Nanobody design against a bacterial N-acetyltransferase domain

The target was a bacterial N-acetyltransferase domain-containing protein. The site comprised its N-terminal strand and a neighbouring helix, which together offered exposed backbone, a hydrophobic patch and several charged side chains.

Target sequence: MEVQIEPYGAQHLDAVIQLSLRAWTPVFESIQNTMDAEVYRAFYPAGWRISQQKAVEAVCTAEDTHVWVAIDAESPVGFIAVKLHSEDNMGEIYMVAVDPDVQGQGIGSVLIEFALSWMKESGMSVAMVETGGDPGHASARRTYEKAGFGLLPIARYFKKL

Starting nanobody: EVQLLESGGGLVQPGGSLRLSCAASGRTDSINSMGWFRQAPGKGREFVATIHLKVNALYYGDSVKGRFTISRDNSKNTAYLQMNSLRAEDTAVYYCAAIVGKYLFATRPEDYDYWGQGTQVTVSS

All structures and binding effects were computed, not measured. Residues are numbered sequentially along each chain, without an antibody numbering scheme.

In the starting model, CDR2 paired with the target's strand through backbone hydrogen bonds, from binder Asn56 to target Val3 and from binder Leu58 to target Val3 and Ile5. Binder His52, Val55, Ala57, Tyr59 and Phe105 covered the patch around target Ile5, Val110 and Phe114, while binder Arg108 lay against target Lys120 and Glu121. Every mutation below was in the binder.

Trial 1 made T107S in CDR3, where threonine grazed target Ser117 and Glu121. The predicted verdict was essentially unchanged binding, and the starting design remained the running best. Serine kept only the light contact with Ser117, suggesting that the methyl group contributed little.

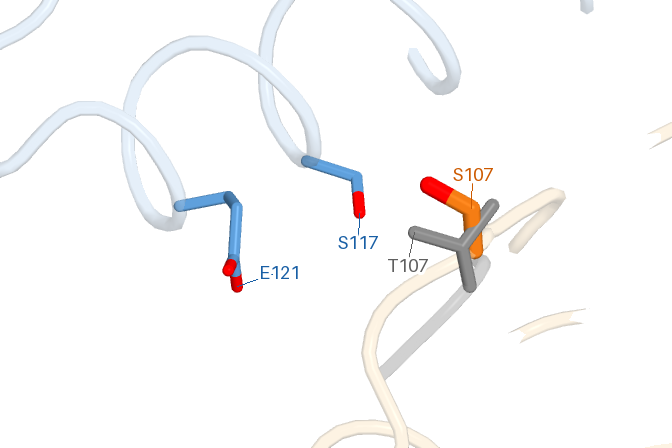
T107S beside target Ser117 and Glu121, with the old side chain gray, the new one orange and target residues blue. Each close-up shows one of several predicted models, with close polar atoms joined by dashes; the discussion ignores those that don't recur across predictions.

Trial 2 made F105I+A106L in CDR3. The phenylalanine rested on target Ile5, Val110 and Phe114, and the alanine brushed target Ser117. The takeaway was that predicted binding deteriorated sharply. The variant could not be placed reliably, and either the lost ring or the bulkier neighbour might have been responsible.

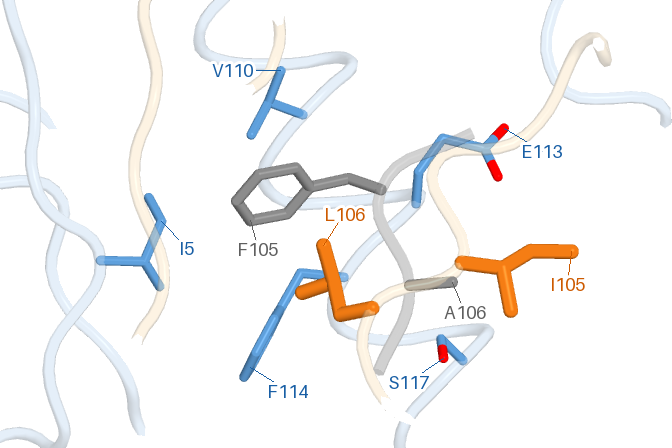
F105I+A106L laid onto the earlier pose, with target Ile5, Val110, Glu113, Phe114 and Ser117.

Trial 3 made Y59W+Y103N. Tyr59 in CDR2 lay against target Ile5 and Phe114, while Tyr103 in CDR3 just reached target Glu113. The binder bearing this pair was predicted to fall far short of the running best. No dependable pose emerged. Tryptophan may have been too large for the patch, though its effect was not isolated.

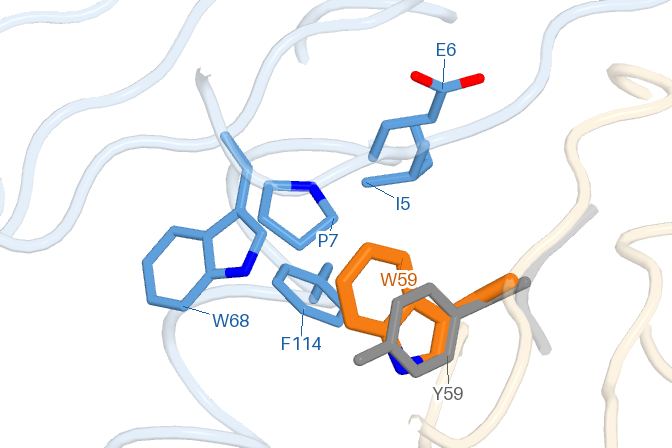
Y59W with target Ile5, Glu6, Pro7, Trp68 and Phe114.

Trial 4 made F105I alone, replacing the ring that covered target Ile5, Val110 and Phe114. The computed verdict was reduced binding. Isoleucine kept Val110 and Phe114 but missed Ile5, while binder Ala57 left target Val110 and binder Leu104 met target Glu113. A shorter, branched side chain apparently could not span the patch. The loss was milder than in trial 2, implying that A106L had added harm there.

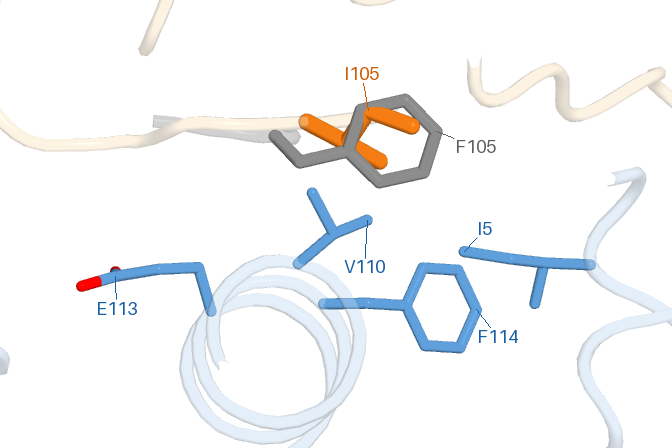
F105I with target Ile5, Val110, Glu113 and Phe114.

Trial 5 made Y59I+T107Y, changing the tyrosine on target Ile5 and Phe114 and the threonine near target Ser117 and Glu121. The takeaway was that modelled binding deteriorated. Ile59 kept both partners, Tyr107 settled against target Phe114, Trp118 and Glu121, and binder Leu104 reached target Glu113. These contacts did not explain the loss, although isoleucine may have fitted less snugly than a flat ring.

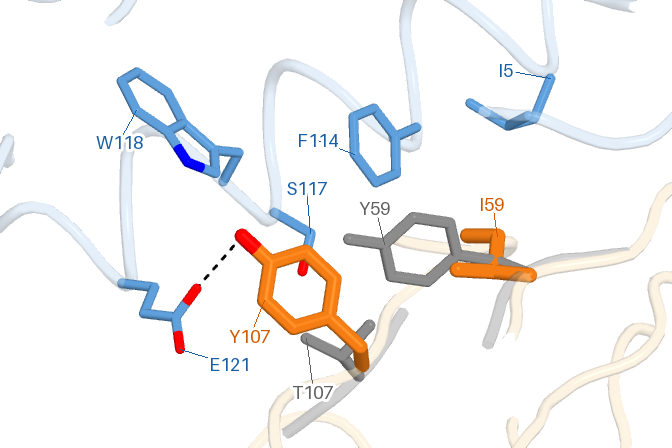
Y59I+T107Y with target Ile5, Phe114, Ser117, Trp118 and Glu121.

Trial 6 made L58F+T107P. Leu58 leaned on target Glu2 while pairing with the strand, and Thr107 skimmed target Ser117 and Glu121. This binder greatly underperformed the running best in the prediction. Phe58 kept the backbone bonds but moved onto target Val3 and Gln4, and Pro107 met target Glu121. Despite gains elsewhere, binder Val55, Asn56 and Tyr59 lost their respective contacts with target Ile107, Met1 and Ile5, suggesting that CDR2 sat less well.

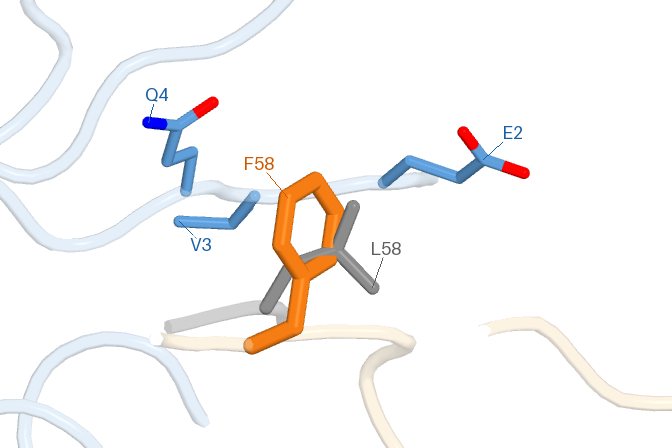
L58F with target Glu2, Val3 and Gln4.

Trial 7 made Y59G+Y103F, again changing the tyrosine on target Ile5 and Phe114 and the one near target Glu113. The predicted verdict was greatly reduced binding, without a reliable pose. Removing the whole side chain from the patch seemed a likelier cause than removing a peripheral hydroxyl.

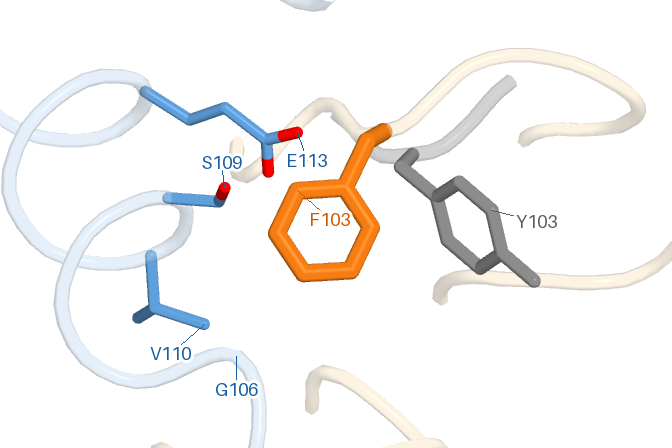
Y103F with target Gly106, Ser109, Val110 and Glu113.

Trial 8 made I99N+A106G in CDR3. Ile99 had no persistent target contact, and Ala106 brushed target Ser117. The takeaway was that predicted binding improved, and this became the running best. Asn99 stayed off the target and Gly106 still brushed Ser117, but binder Phe105 gained a backbone hydrogen bond with target Phe114, and binder Asp111 a hydrogen bond to target Ser117. Glycine's flexibility may have let the loop settle, though either mutation could have contributed.

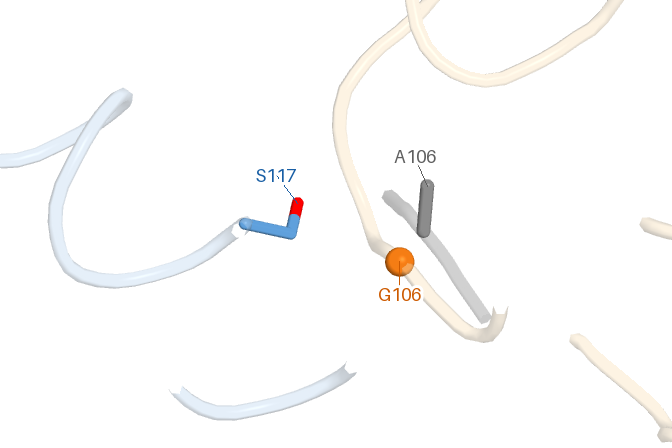
A106G beside target Ser117.

Trial 9 made D111Y, replacing the CDR3 aspartate that bonded to target Ser117. The binder bearing it was predicted to do far worse than the running best. Tyr111 hydrogen-bonded to the backbone of target Ser117 and Glu121 and lay against Lys120 and Glu121. Other hydrogen bonds appeared too, but binder Phe105 lost its bond with target Phe114, and binder Arg108 left target Lys120. A small acid probably suited the surroundings of that lysine better than a bulky ring.

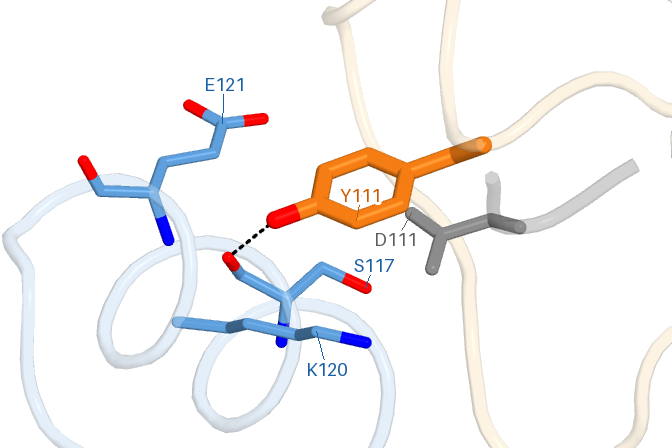
D111Y with target Ser117, Lys120 and Glu121.

Trial 10 made D29F+K102E, in CDR1 and CDR3, where neither residue consistently touched the target. The computed verdict was much weaker binding. The replacements also stayed clear. CDR3 gained contacts with target Ser117 and Lys120, but binder Val55, Asn56 and Phe105 lost theirs with target Ile107, Met1 and Ile5, respectively. The damage was presumably indirect, through loop shape or charge.

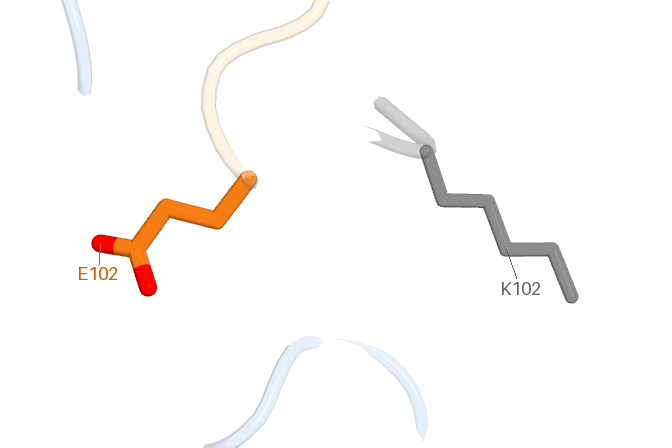
K102E, with the old binder laid onto the new pose and no target residue close enough to draw.

Trial 11 made V100T+T107S in CDR3. Val100 had no lasting target contact, while the backbone of Thr107 now hydrogen-bonded to target Ser117. The takeaway was that modelled binding improved, and both mutations were carried forward. Thr100 remained off the target and Ser107 only grazed target Ser117 and Glu121. However, binder Leu104 now rested on target Leu116 and Ser117, and the backbone of binder Phe105 bonded to target Glu113. Since T107S had been neutral earlier, the gain plausibly depended on V100T or on the altered loop.

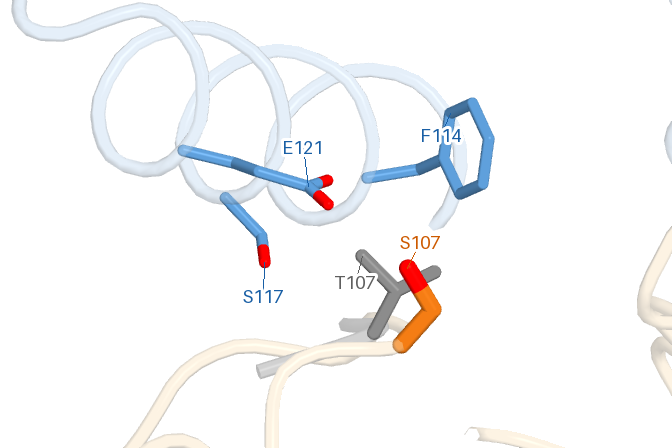
T107S with target Phe114, Ser117 and Glu121.

Trial 12 made Y103G, removing a ring that only skimmed target Glu113. This binder outperformed the running best in the prediction and replaced it. Glycine kept the faint contact. Binder Arg108 traded its hydrogen bond to target Ser117 for packing there and gained a salt bridge with target Glu121, while binder Phe105 lost its backbone bond with target Phe114. A more flexible loop may have positioned the arginine better.

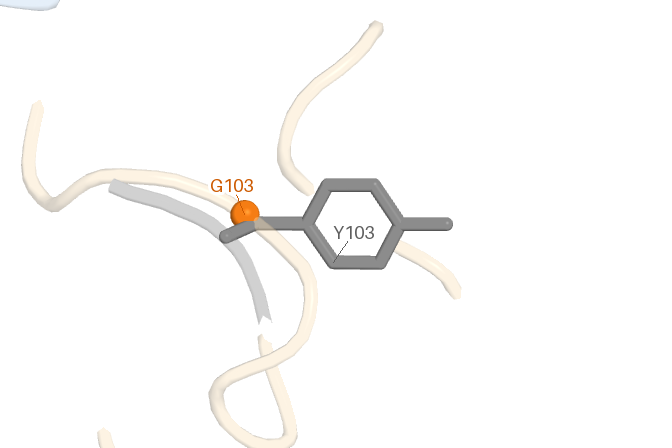
Y103G, with no target residue close enough to draw.

Trial 13 made F105Q+D111V. Phe105 now lay on target Ile5, Val110 and Glu113, and Asp111 bonded to target Ser117. The predicted verdict was severely reduced binding, and no trustworthy pose was found. The pair put a polar group on the hydrophobic patch and removed a hydrogen-bonding acid, and either change could have been costly.

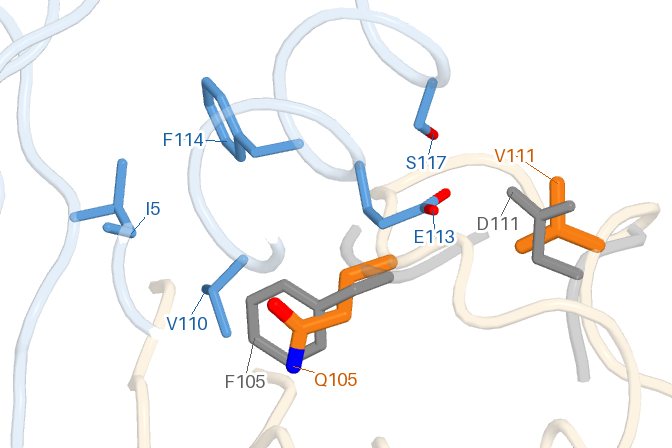
F105Q+D111V with target Ile5, Val110, Glu113, Phe114 and Ser117.

Trial 14 made H52A+G106L. His52 in CDR2 rested on target Val110, and binder Gly106 lightly touched target Phe114 and Ser117. The takeaway was that computed binding deteriorated steeply, leaving the pose uncertain. Leucine may have crowded the helix, consistent with trial 2, but the lost histidine could also have mattered.

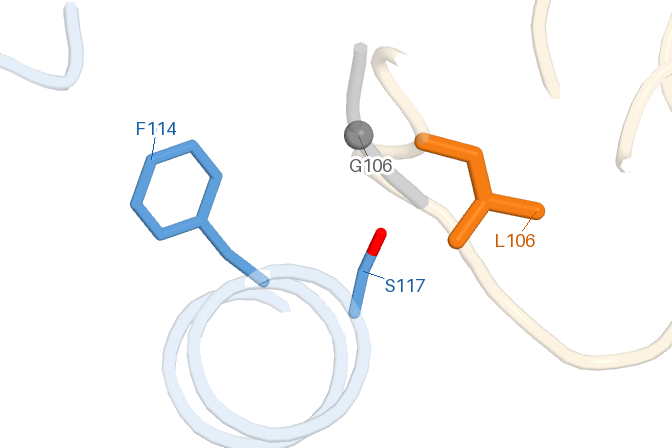
G106L laid onto the earlier pose, with target Phe114 and Ser117.

Trial 15 made G106Y+R108H. The glycine bordered target Phe114 and Ser117, while the arginine lay along target Ser117 and Lys120 and formed a salt bridge with Glu121. This binder was predicted to underperform the running best by a wide margin. Tyr106 contacted target Phe114, Ser117, Trp118 and Glu121, but His108 kept only packing on Glu121, and binder Leu104 left target Leu116 and Ser117. The new aromatic contacts apparently could not offset those losses.

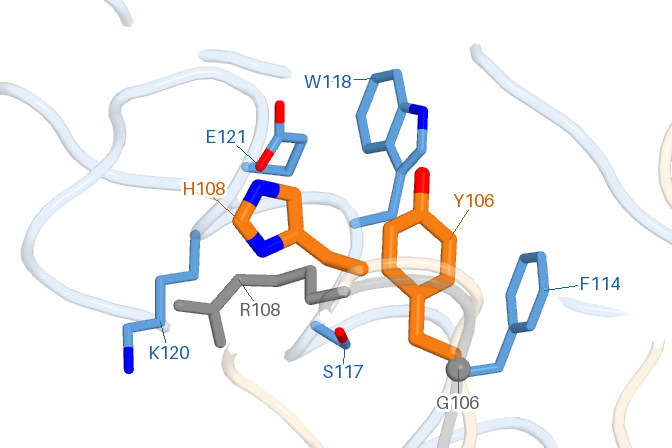
G106Y+R108H with target Phe114, Ser117, Trp118, Lys120 and Glu121.

The best design overall came from trial 12 and carried I99N+V100T+Y103G+A106G+T107S. Its predicted binding was far better than that of the start, and its interface was modelled with confidence. All five mutations lay in CDR3 and had little or no target contact, so they probably acted by repositioning their neighbours.

Final nanobody: EVQLLESGGGLVQPGGSLRLSCAASGRTDSINSMGWFRQAPGKGREFVATIHLKVNALYYGDSVKGRFTISRDNSKNTAYLQMNSLRAEDTAVYYCAANTGKGLFGSRPEDYDYWGQGTQVTVSS

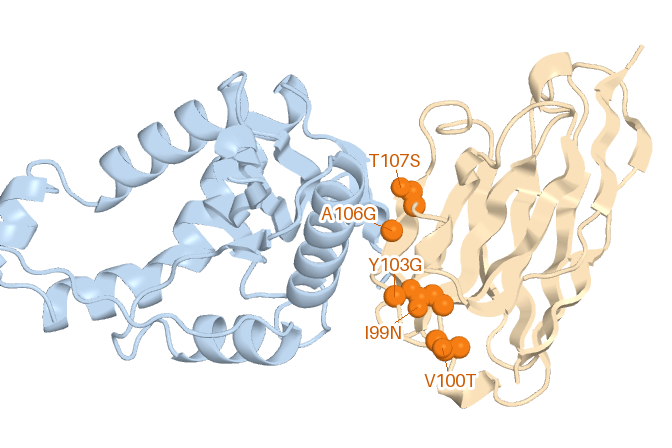
The final complex, with the target pale blue, the binder pale orange and side chains that differ from the start as orange spheres.

The predictions favored a binder that paired with the target's strand through the backbone of Asn56 and Leu58, and covered the hydrophobic patch with His52, Val55 and the rings of Tyr59 and Phe105. Along the helix, they favored hydrophobic Leu104 against target Leu116, long, basic Arg108 beside target Glu121, and small, acidic Asp111 at target Ser117, with small residues at binder positions 103, 106 and 107. The clearest things to avoid were a shorter aliphatic side chain at binder position 105 and a bulky ring at 111. On the weaker evidence of paired mutations, the predictions also disfavored replacing Tyr59 or enlarging binder positions 106 and 107, even when the larger residue touched more of the target.